A Minibinder Against a DUF4417 Domain-Containing Protein

The target is a DUF4417 domain-containing protein from an Actinomycetota bacterium; the label DUF marks a domain of unknown function. The sequence used here may be a single domain of the full protein.

Target sequence: MDVAGAFQMPVLQPFTFATPPEEMWSFGRKPSPERRRQTLVHGYLDDPRLMPLADDPGRYVTLFSEFVAIVTPDFSMTVGMPVQDRIRSAWTGRAIGAYFQSRGLHVVPNVRWATLDDLDVVVGGLPCQGIIALSSQGLLRDKQLHFTFEKGIPVVLDRLKPRQVVFYGTMRPAVHEMLSPMAEILQFPTDIRRVFDERVA

The binder is a minibinder of 72 residues, and it approached the target mainly through its second and third helices.

Starting binder sequence: MDFEKLDEKDFKEILSFVPDKNIKKIAFKQFEEMRELLVKNYSPEELRKYFARIFLFFFQVIKFLKFFLEEK

Predicted starting complex, target first:
């Protein structure tokens, strides 16, 4: 495993979708085998639900190979966490992604920050001109949190210059305006919204 | 144990049972960076409070690097 940048962050190889996936489903949900090839697996979940990926990622290689790609898991990063715990969250999610990539899976790096100081760590080891994933999930109810999220986006875009951005959940107009000149946006509803929409359809 | 008093020799001894040179190198660099960060930001009392969690991170790093070795 190659490492780079602050705290020896695992390196990921570049990836982009030739054909965008149709759906995005959380880890632990199992669409029909036919749908899996058009489905991006994500880890925008609470830490206890992500721990099996950290404990033994090898158990999931065969299952995840049936999907088009995997977003690296989003372990908690909050302003109240000590800095070492935020670094551990970023490193652990990235390491799981690097492991899956070494097993031949397509991987989309999730980029998450709690403070602007986190950005130097979380972008380290990521390729330029590839794909990234962003999400505002859990941030929209707090002015300070979504402000910090929006302030970090230009920094990430300048550092990584992504060609594609997966966006999980609600995208504020200001975010769309920052992303759309730079990258192809692949936006997907949250699991909850998707399930609700399916039930009423 | 006082995390702020660990030196390079102490950490190499802790890693002495890890056979792979690359795993040792990565873990040691992470330790140096983390030690520098934590000593700068925390008192010795706070560092003792966080001691076990800091070492859990290093053990998790070693675990993941071993997954890569098992795939050779």
């Amino acid at each position: 495993m190659d490492v780079a940048g602050a705290f020896q962050m695992p390196v990921l190889q570049p990836f982009t979708f030739a054909t965008p996936p149709e759906e995005m489903w959380s880890f632990g949900r199992k669409p029909s085998p036919e749908r899996r090839r058009q489905t991006l697996v994500h880890g925008y979940l609470d830490d206890p639900r992500l721990m099996p990926l950290a404990d033994d990622p090898g158990r999931y290689v065969t299952l995840f190979s049936e999907f088009v790609a995997i977003v690296t898991p989003d372990f908690s990063m909050t302003v109240g966490m000590p800095v070492q715990d935020r670094i551990r969250s970023a490193w652990t999610g990235r390491a799981i992604g690097a492991y899956f990539q070494s097993r031949g899976l397509h991987v989309v790096p999730n980029v998450r920050w709690a403070t602007l100081d986190d950005l130097d760590v979380v972008v380290g080891g990521l390729p330029c001109q590839g794909i990234i994933a962003l999400s505002s999930q859990g941030l929209l109810r707090d002015k300070q949190l979504h402000f910090t999220f929006e302030k970090g986006i230009p920094v990430v875009l300048d550092r990584l210059k992504p060609r594609q951005v997966v966006f999980y959940g609600t995208m504020r107009p200001a975010v769309h305006e920052m992303l759309s000149p730079m990258a192809e946006i692949l936006q997907f509803p949250t699991d909850i919204r998707r399930v609700f929409d399916e039930r009423v359809a | 144990m006082d995390f702020e008093k660990l030196d390079e020799k102490d950490f190499k001894e802790i890693l002495s049972f890890v056979p792979d040179k690359n795993i040792k190198k990565i873990a040691f660099k992470q330790f140096e960076e983390m030690r520098e960060l934590l000593v700068k930001n925390y008192s010795p009392e706070e560092l003792r409070k966080y001691f076990a969690r800091i070492f859990l991170f290093f053990f998790q790093v070693i675990k993941f690097l071993k997954f890569f070795l098992e795939e050779k």

Every structure and every outcome described below was computed by a model; none was measured in a laboratory.

The site on the target combined a flexible-looking edge with a firmer helical face. The edge was the loop near the start of the chain, including target Met1, Val3, Ala6, Phe7 and Gln8. The helical face included target Ala54, Asp55 and Pro57, then a long stretch from Val83 to Arg103. Much of it was greasy, with Trp91, Ala95, Ala98 and Tyr99 exposed to the binder, but charged groups sat among them: Asp85, Arg88 and Arg103. In the starting design, binder helix 2 covered the loop, while helix 3 ran along the helical face. Each variant below was compared with the incumbent, the best design up to that point.

1. The first variant carried glutamate 33 to arginine, in helix 2. Its interface with the target was predicted to bind far worse, so the starting design remained the incumbent. Glu33 had made hydrogen bonds to the backbone of target Phe7 and to target Gln8, and had rested against Phe7. Arg33 still touched Phe7, and Ala6 as well, but made neither hydrogen bond. The likely reason is that extra contact from a larger, oppositely charged side chain did not repay that loss.

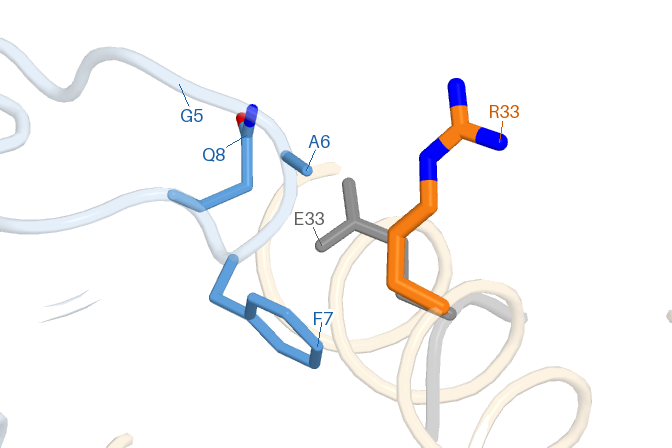
Glutamate 33 to arginine beside target Gly5, Ala6, Phe7 and Gln8, with the old side chain in gray, the new one in orange and the target's residues in blue. Only one of the repeated predictions is pictured each time, with dashes for its possible hydrogen bonds; the text counts only contacts that most of the models share.

2. The next variant joined two helix 2 mutations, isoleucine 26 to serine and glutamate 33 to serine. With both introduced into the incumbent, binding to the target was predicted to be weakened, and the incumbent stayed. Ile26 had packed against target Val3 and Gln8; Ser26 kept only a hydrogen bond to Gln8. Ser33 bonded to the backbone of Ala6 instead of that of Phe7, and lost the bond to Gln8. Serine is small and polar, so lost greasy contact probably contributed, though the pair cannot show which mutation mattered more.

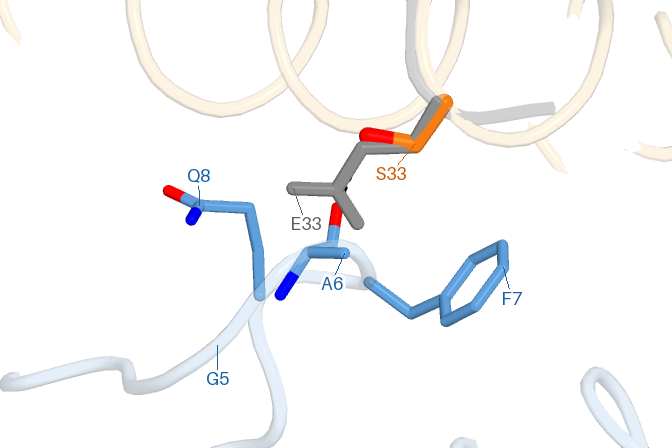
Glutamate 33 to serine, with target Gly5, Ala6, Phe7 and Gln8.

3. This variant changed tyrosine 50 to phenylalanine, in helix 3. We would expect its binding to be far weaker than the incumbent's, and it was not carried forward. Tyr50 had lain against target Pro82, and Phe50 did the same while also reaching Gln84. The mutation removed only a hydroxyl group, yet the predicted loss was large. The listed contacts do not explain it.

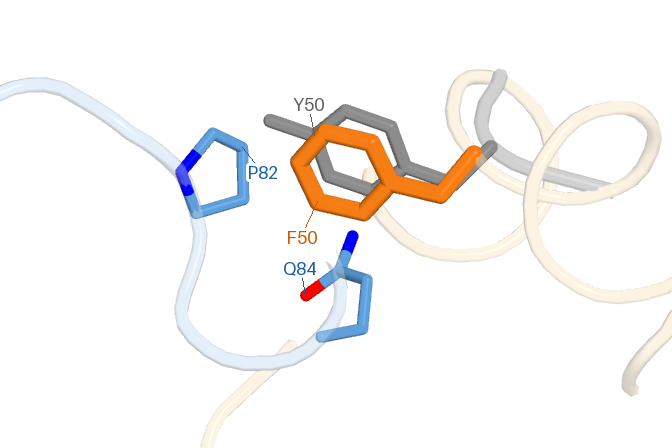
Tyrosine 50 to phenylalanine, with target Pro82 and Gln84.

4. Here tyrosine 50 to phenylalanine was combined with valine 61 to isoleucine, also in helix 3. The predicted binding outcome, with the incumbent as the point of comparison, was a large loss, and the incumbent stood. Val61 had packed against target Trp91, and isoleucine is a slightly larger greasy side chain. The model could not place this variant reliably, so its new contacts are unknown. Since the Tyr50 mutation had already scored a large predicted loss alone, the pair says little about residue 61.

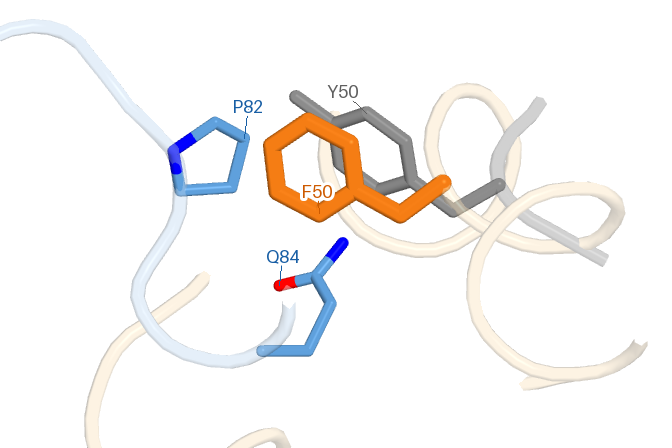
Tyrosine 50 to phenylalanine in the paired variant, with target Pro82 and Gln84.

5. Isoleucine 26 to aspartate, in helix 2, came together with glutamate 71 to alanine, in the loop near the binder's end. After these mutations the binder was predicted to show a large loss in affinity relative to the incumbent, which was kept. Ile26 had covered target Val3 and Gln8, while Glu71 had formed a salt bridge with target Arg103. Alanine cannot make that salt bridge, and aspartate puts charge where a greasy side chain had been. Either change could have hurt; without a dependable pose, the two cannot be separated.

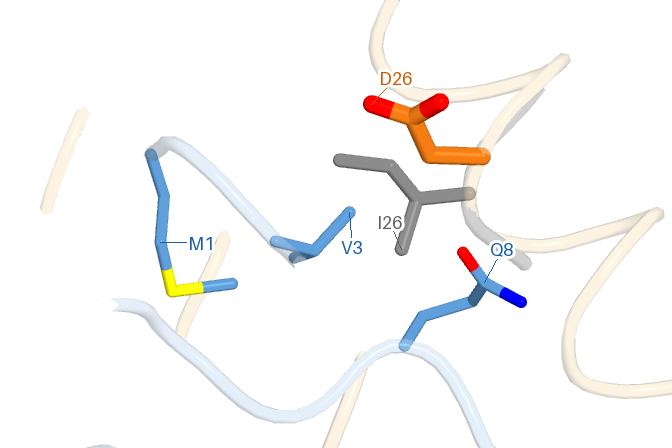
Isoleucine 26 to aspartate, with target Met1, Val3 and Gln8.

6. This variant paired tyrosine 50 to arginine with glutamate 71 to leucine. Its interface was predicted to bind the target far worse, and the incumbent was unchanged. The starting contacts at stake were Tyr50 against target Pro82 and the salt bridge from Glu71 to target Arg103. Leucine is uncharged and cannot form that bridge, which may be part of the reason. The modelled complex was too uncertain to show what Arg50 did, and the loss cannot be assigned to one mutation.

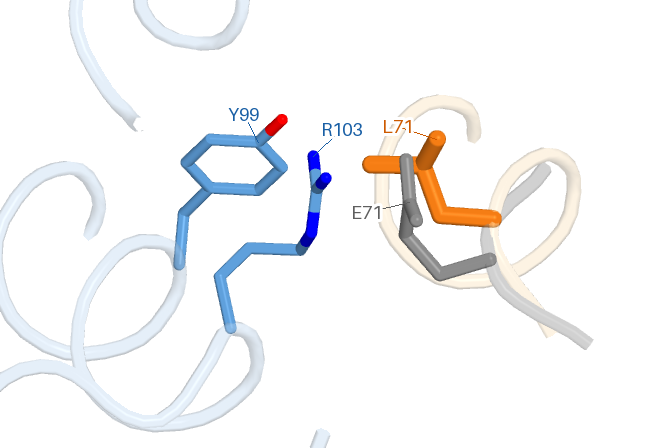
Glutamate 71 to leucine, with target Tyr99 and Arg103.

7. The next variant held glutamate 4 to lysine, in a loop near the binder's start, and phenylalanine 68 to isoleucine, in helix 3. When both were introduced into the incumbent, binding was predicted to be improved, and this variant became the new incumbent. Residue 4 had no steady contact with the target before or after. Phe68 had touched target Met1, Ala98, Tyr99 and Ser102; Ile68 kept all but Ser102. Perhaps a smaller greasy side chain suited this patch better, but the lysine came along too, so the credit remains shared.

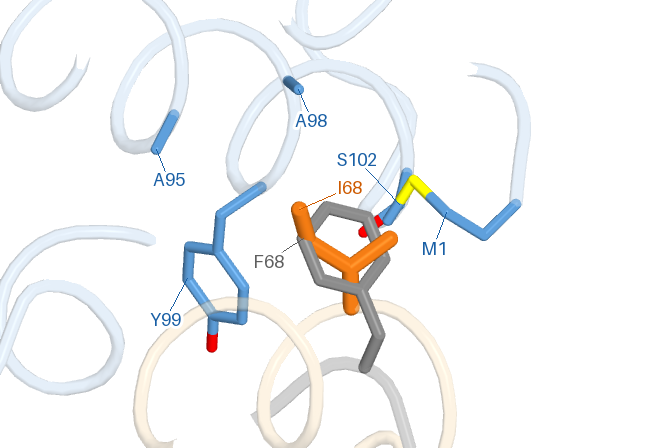
Phenylalanine 68 to isoleucine, with target Met1, Ala95, Ala98, Tyr99 and Ser102.

8. Tyrosine 42 to phenylalanine, in a loop, was tried with lysine 63 to histidine, in helix 3. We would expect binding to be far weaker than the incumbent's, so neither mutation was carried forward. In the incumbent, Tyr42 packed against target Gln84 and hydrogen-bonded to it, and Lys63 bonded to the backbone of target Ala54. Phenylalanine lacks the hydroxyl needed for a side-chain hydrogen bond, a plausible source of some of the loss. No reliable pose was available to test that, or to judge histidine 63 separately.

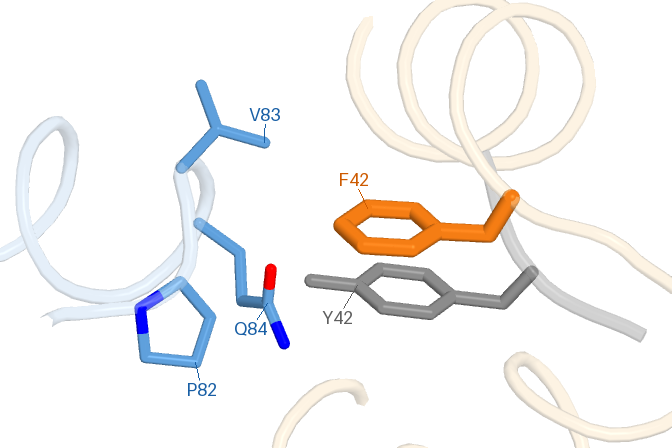
Tyrosine 42 to phenylalanine, with target Pro82, Val83 and Gln84.

9. This variant brought together glutamine 30 to tyrosine and leucine 37 to methionine, both in helix 2. Against the incumbent, the predicted binding outcome was a loss, and the incumbent stayed. Gln30 had bonded to the backbone of target Phe7 while touching Phe7 and Gln8. Tyr30 kept those two neighbors and added Trp91, but lost the hydrogen bond. Met37 kept Phe7 and Val83 and gained Gln84. The missing hydrogen bond may have outweighed the added contact, although the effect of residue 37 was not isolated.

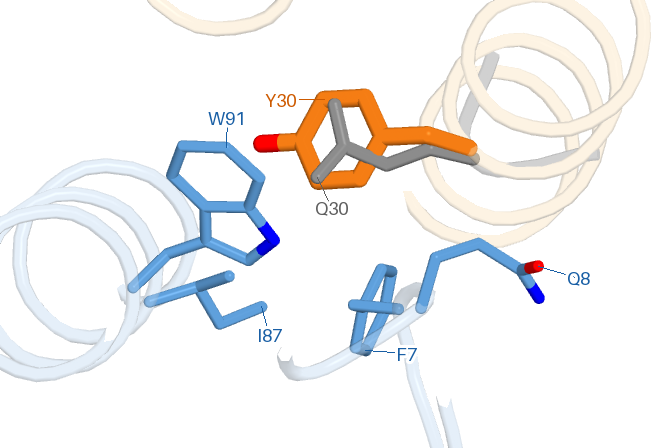
Glutamine 30 to tyrosine, with target Phe7, Gln8, Ile87 and Trp91.

10. Two helix 3 mutations were combined here: tyrosine 50 to histidine and lysine 63 to isoleucine. After them, the binder was predicted to show a large loss in affinity relative to the incumbent, which was retained. Tyr50 had rested on target Pro82; His50 made only slight contact with Gln84. Lys63 had bonded to the backbone of Ala54, whereas Ile63 had no lasting contact. Isoleucine has no polar group to replace that bond, so both positions plausibly contributed, in unknown shares.

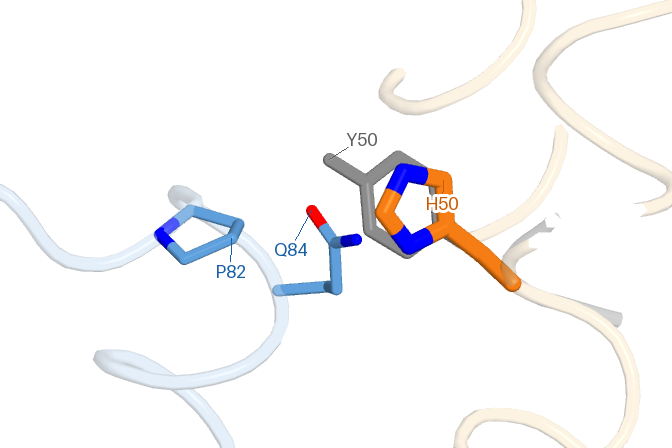
Tyrosine 50 to histidine, with target Pro82 and Gln84.

11. The next variant carried lysine 63 to arginine and isoleucine 68 to valine, both in helix 3. Its interface was predicted to bind the target about as well as before, and the incumbent was not replaced. Arg63 kept the hydrogen bond to the backbone of target Ala54 and added one to that of Asp55. Val68 still touched Met1 and Tyr99 but no longer Ala98. Both exchanges were conservative, arginine keeping the positive charge and valine the greasy character, which may be why little changed; offsetting effects are also possible.

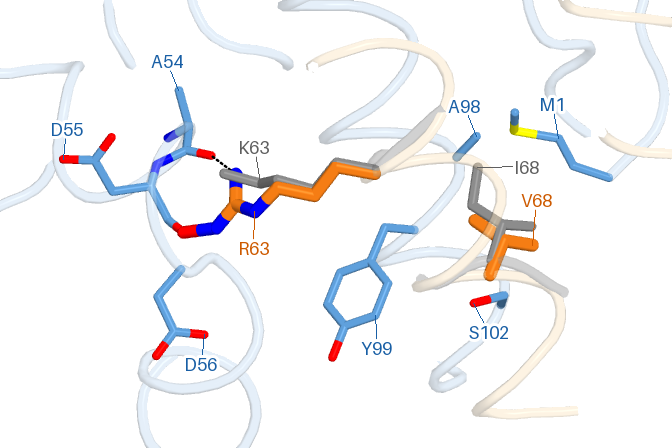
Isoleucine 68 to valine and lysine 63 to arginine, with target Met1, Ala54, Asp55, Asp56, Ala98, Tyr99 and Ser102.

12. A single mutation, phenylalanine 67 to leucine, was made in helix 3. When it was introduced into the incumbent, binding to the target was predicted to be greatly improved, and the variant became the new incumbent. Phe67 had packed against target Pro57 and Tyr99. Leu67 kept both contacts, and the binder's backbone at this residue gained a hydrogen bond to target Arg103. A smaller, non-aromatic side chain may have fitted better here, and because the mutation stood alone, the predicted gain belongs to it.

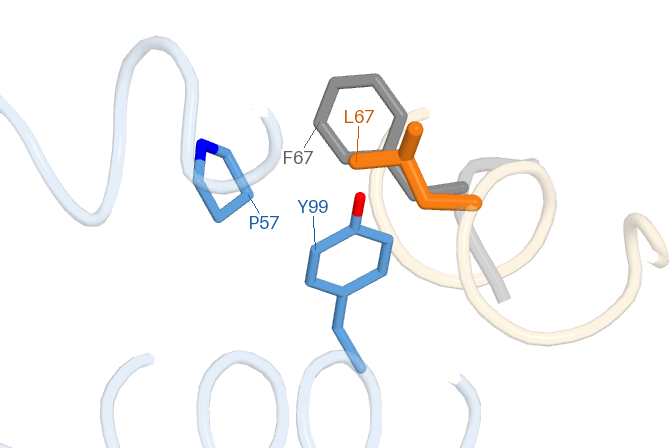
Phenylalanine 67 to leucine, with target Pro57 and Tyr99.

13. Tyrosine 42 to phenylalanine returned, now with leucine 67 to isoleucine. We would expect this variant to bind far more weakly than the incumbent, and it was set aside. At stake were Tyr42's packing and hydrogen bond with target Gln84, and Leu67's contacts with Pro57 and Tyr99. Losing the tyrosine hydroxyl may again have mattered. Isoleucine is as greasy as leucine and similar in size, but with no trustworthy pose and two mutations, its own effect stayed open.

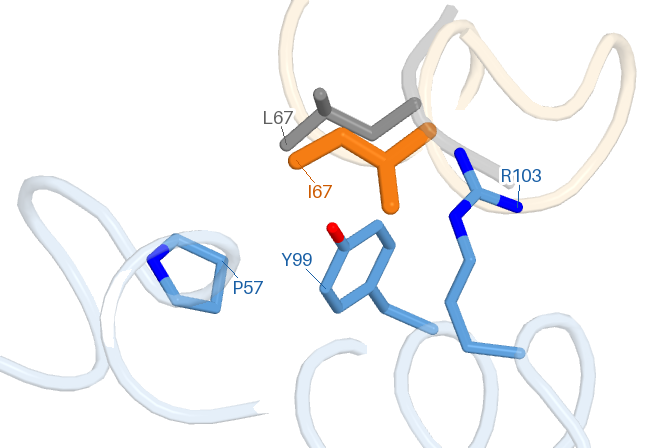
Leucine 67 to isoleucine, with the variant laid onto the earlier design's pose, near target Pro57, Tyr99 and Arg103.

14. This variant changed methionine 34 to tyrosine, in helix 2. The predicted outcome, with the incumbent as the point of comparison, was a loss, and the incumbent held. Met34 had touched target Phe7, Gln84 and Ile87. Tyr34 kept the last two and bonded to the backbone of Gln84, but gave up Phe7; elsewhere, Tyr50 lost its contact with Pro82. The new hydrogen bond probably did not make up for the lost greasy contact.

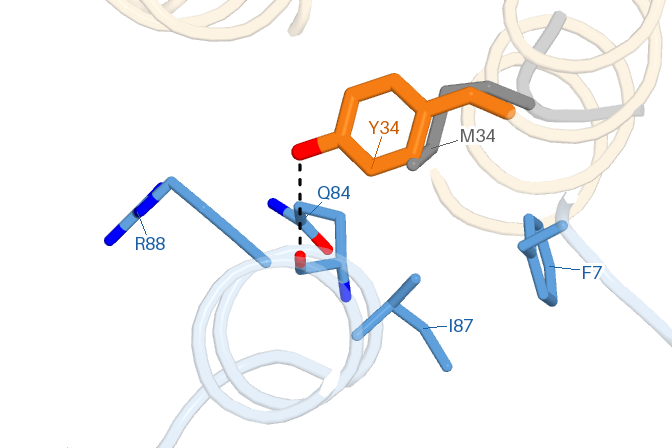
Methionine 34 to tyrosine, with target Phe7, Gln84, Ile87 and Arg88.

15. Lysine 29 to arginine, in helix 2, was paired with tyrosine 42 to arginine, in the loop. After both, the binder was predicted to show a large loss in affinity relative to the incumbent, which stayed in place. Arg29 still packed against target Gln8, as Lys29 had. Arg42 made only glancing contact with Pro82 and Gln84, without Tyr42's hydrogen bond. Glu33 also lost its hydrogen bonds to Gln8 and the backbone of Phe7. Those lost bonds offer a likely explanation, but not a division of blame.

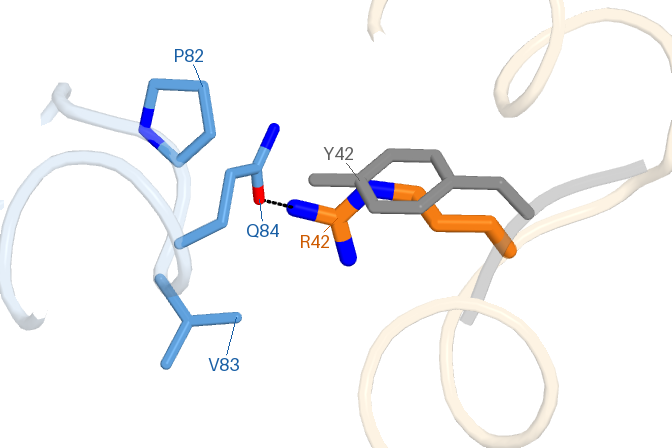
Tyrosine 42 to arginine, with target Pro82, Val83 and Gln84.

16. Methionine 34 to glutamine was then tested alone. The interface was predicted to bind the target far worse, leaving the incumbent unchanged. Gln34 still touched target Phe7 and formed a hydrogen bond to Gln84, but its contact with Ile87 was gone. Tyr42 also shifted its hydrogen bond from Gln84 to the backbone of Val83. A polar side chain was probably a poor substitute for methionine between greasy neighbors.

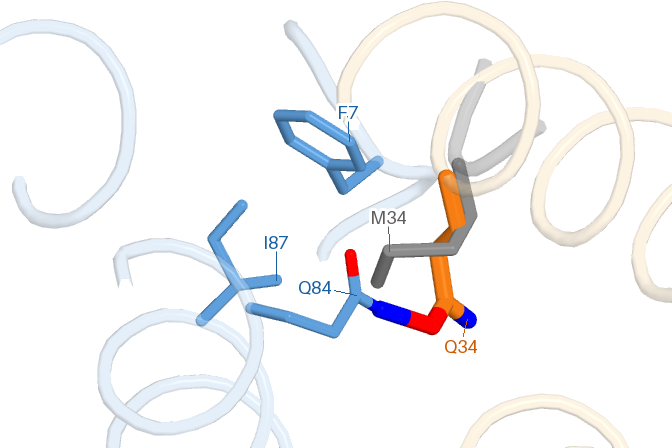
Methionine 34 to glutamine, with target Phe7, Gln84 and Ile87.

17. The last variant changed leucine 65 to arginine, in helix 3. With this mutation in the incumbent, binding was predicted to be greatly weakened, and it was not carried forward. Leu65 had packed against target Met1, a greasy contact. Arginine brought a positive charge and a longer side chain, probably unsuited to that spot, although the model gave no dependable pose to show where it went.

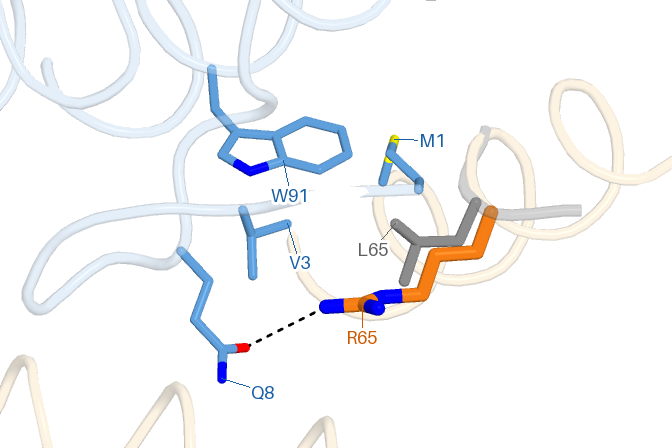
Leucine 65 to arginine, with target Met1, Val3, Gln8 and Trp91.

The best design was therefore the variant from paragraph 12. It differed from the start by glutamate 4 to lysine, phenylalanine 67 to leucine and phenylalanine 68 to isoleucine, and was predicted to bind far better than the start.

Final binder sequence: MDFKKLDEKDFKEILSFVPDKNIKKIAFKQFEEMRELLVKNYSPEELRKYFARIFLFFFQVIKFLKLILEEK

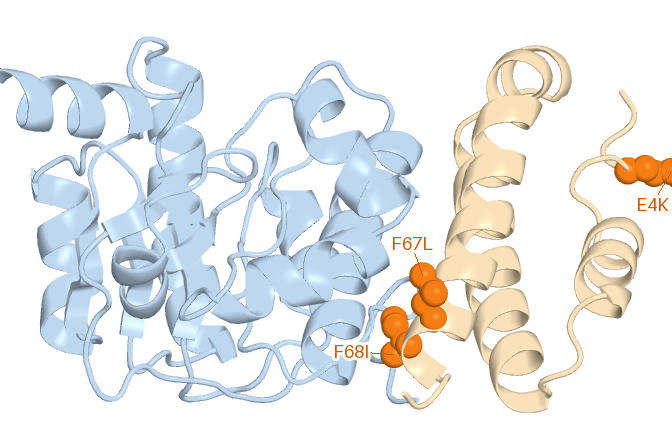
The whole final complex, with the target in pale blue, the binder in pale orange and the side chains that differ from the start as orange spheres.

What this target wants from a binder, as far as the predictions go, is greasy side chains of the right size, framed by a few well-placed polar ones. Along helix 3, they favored leucine at 67 over phenylalanine. They also favored isoleucine at 68, though it arrived with another mutation, and valine there was tolerated in a pair. Leucine at 65, facing target Met1, was strongly preferred to arginine. In helix 2, methionine at 34 was preferred to both tyrosine and glutamine, even though each replacement formed a hydrogen bond.

The polar positions looked just as demanding. Glutamate at 33 was favored for its bonds near target Phe7 and Gln8, and arginine there was costly. Tyrosine at 50 was favored over phenylalanine for reasons the contacts do not reveal. Tyrosine at 42 and a positive side chain at 63 also seemed worth keeping, but the evidence came only from paired mutations. The same doubt covers isoleucine 26, glutamine 30 and glutamate 71, whose replacements all appeared in losing pairs. The predictions therefore advise against placing charge on the greasy patches, trading a working hydrogen bond for mere bulk, or assuming that a larger aromatic side chain will grip this surface better.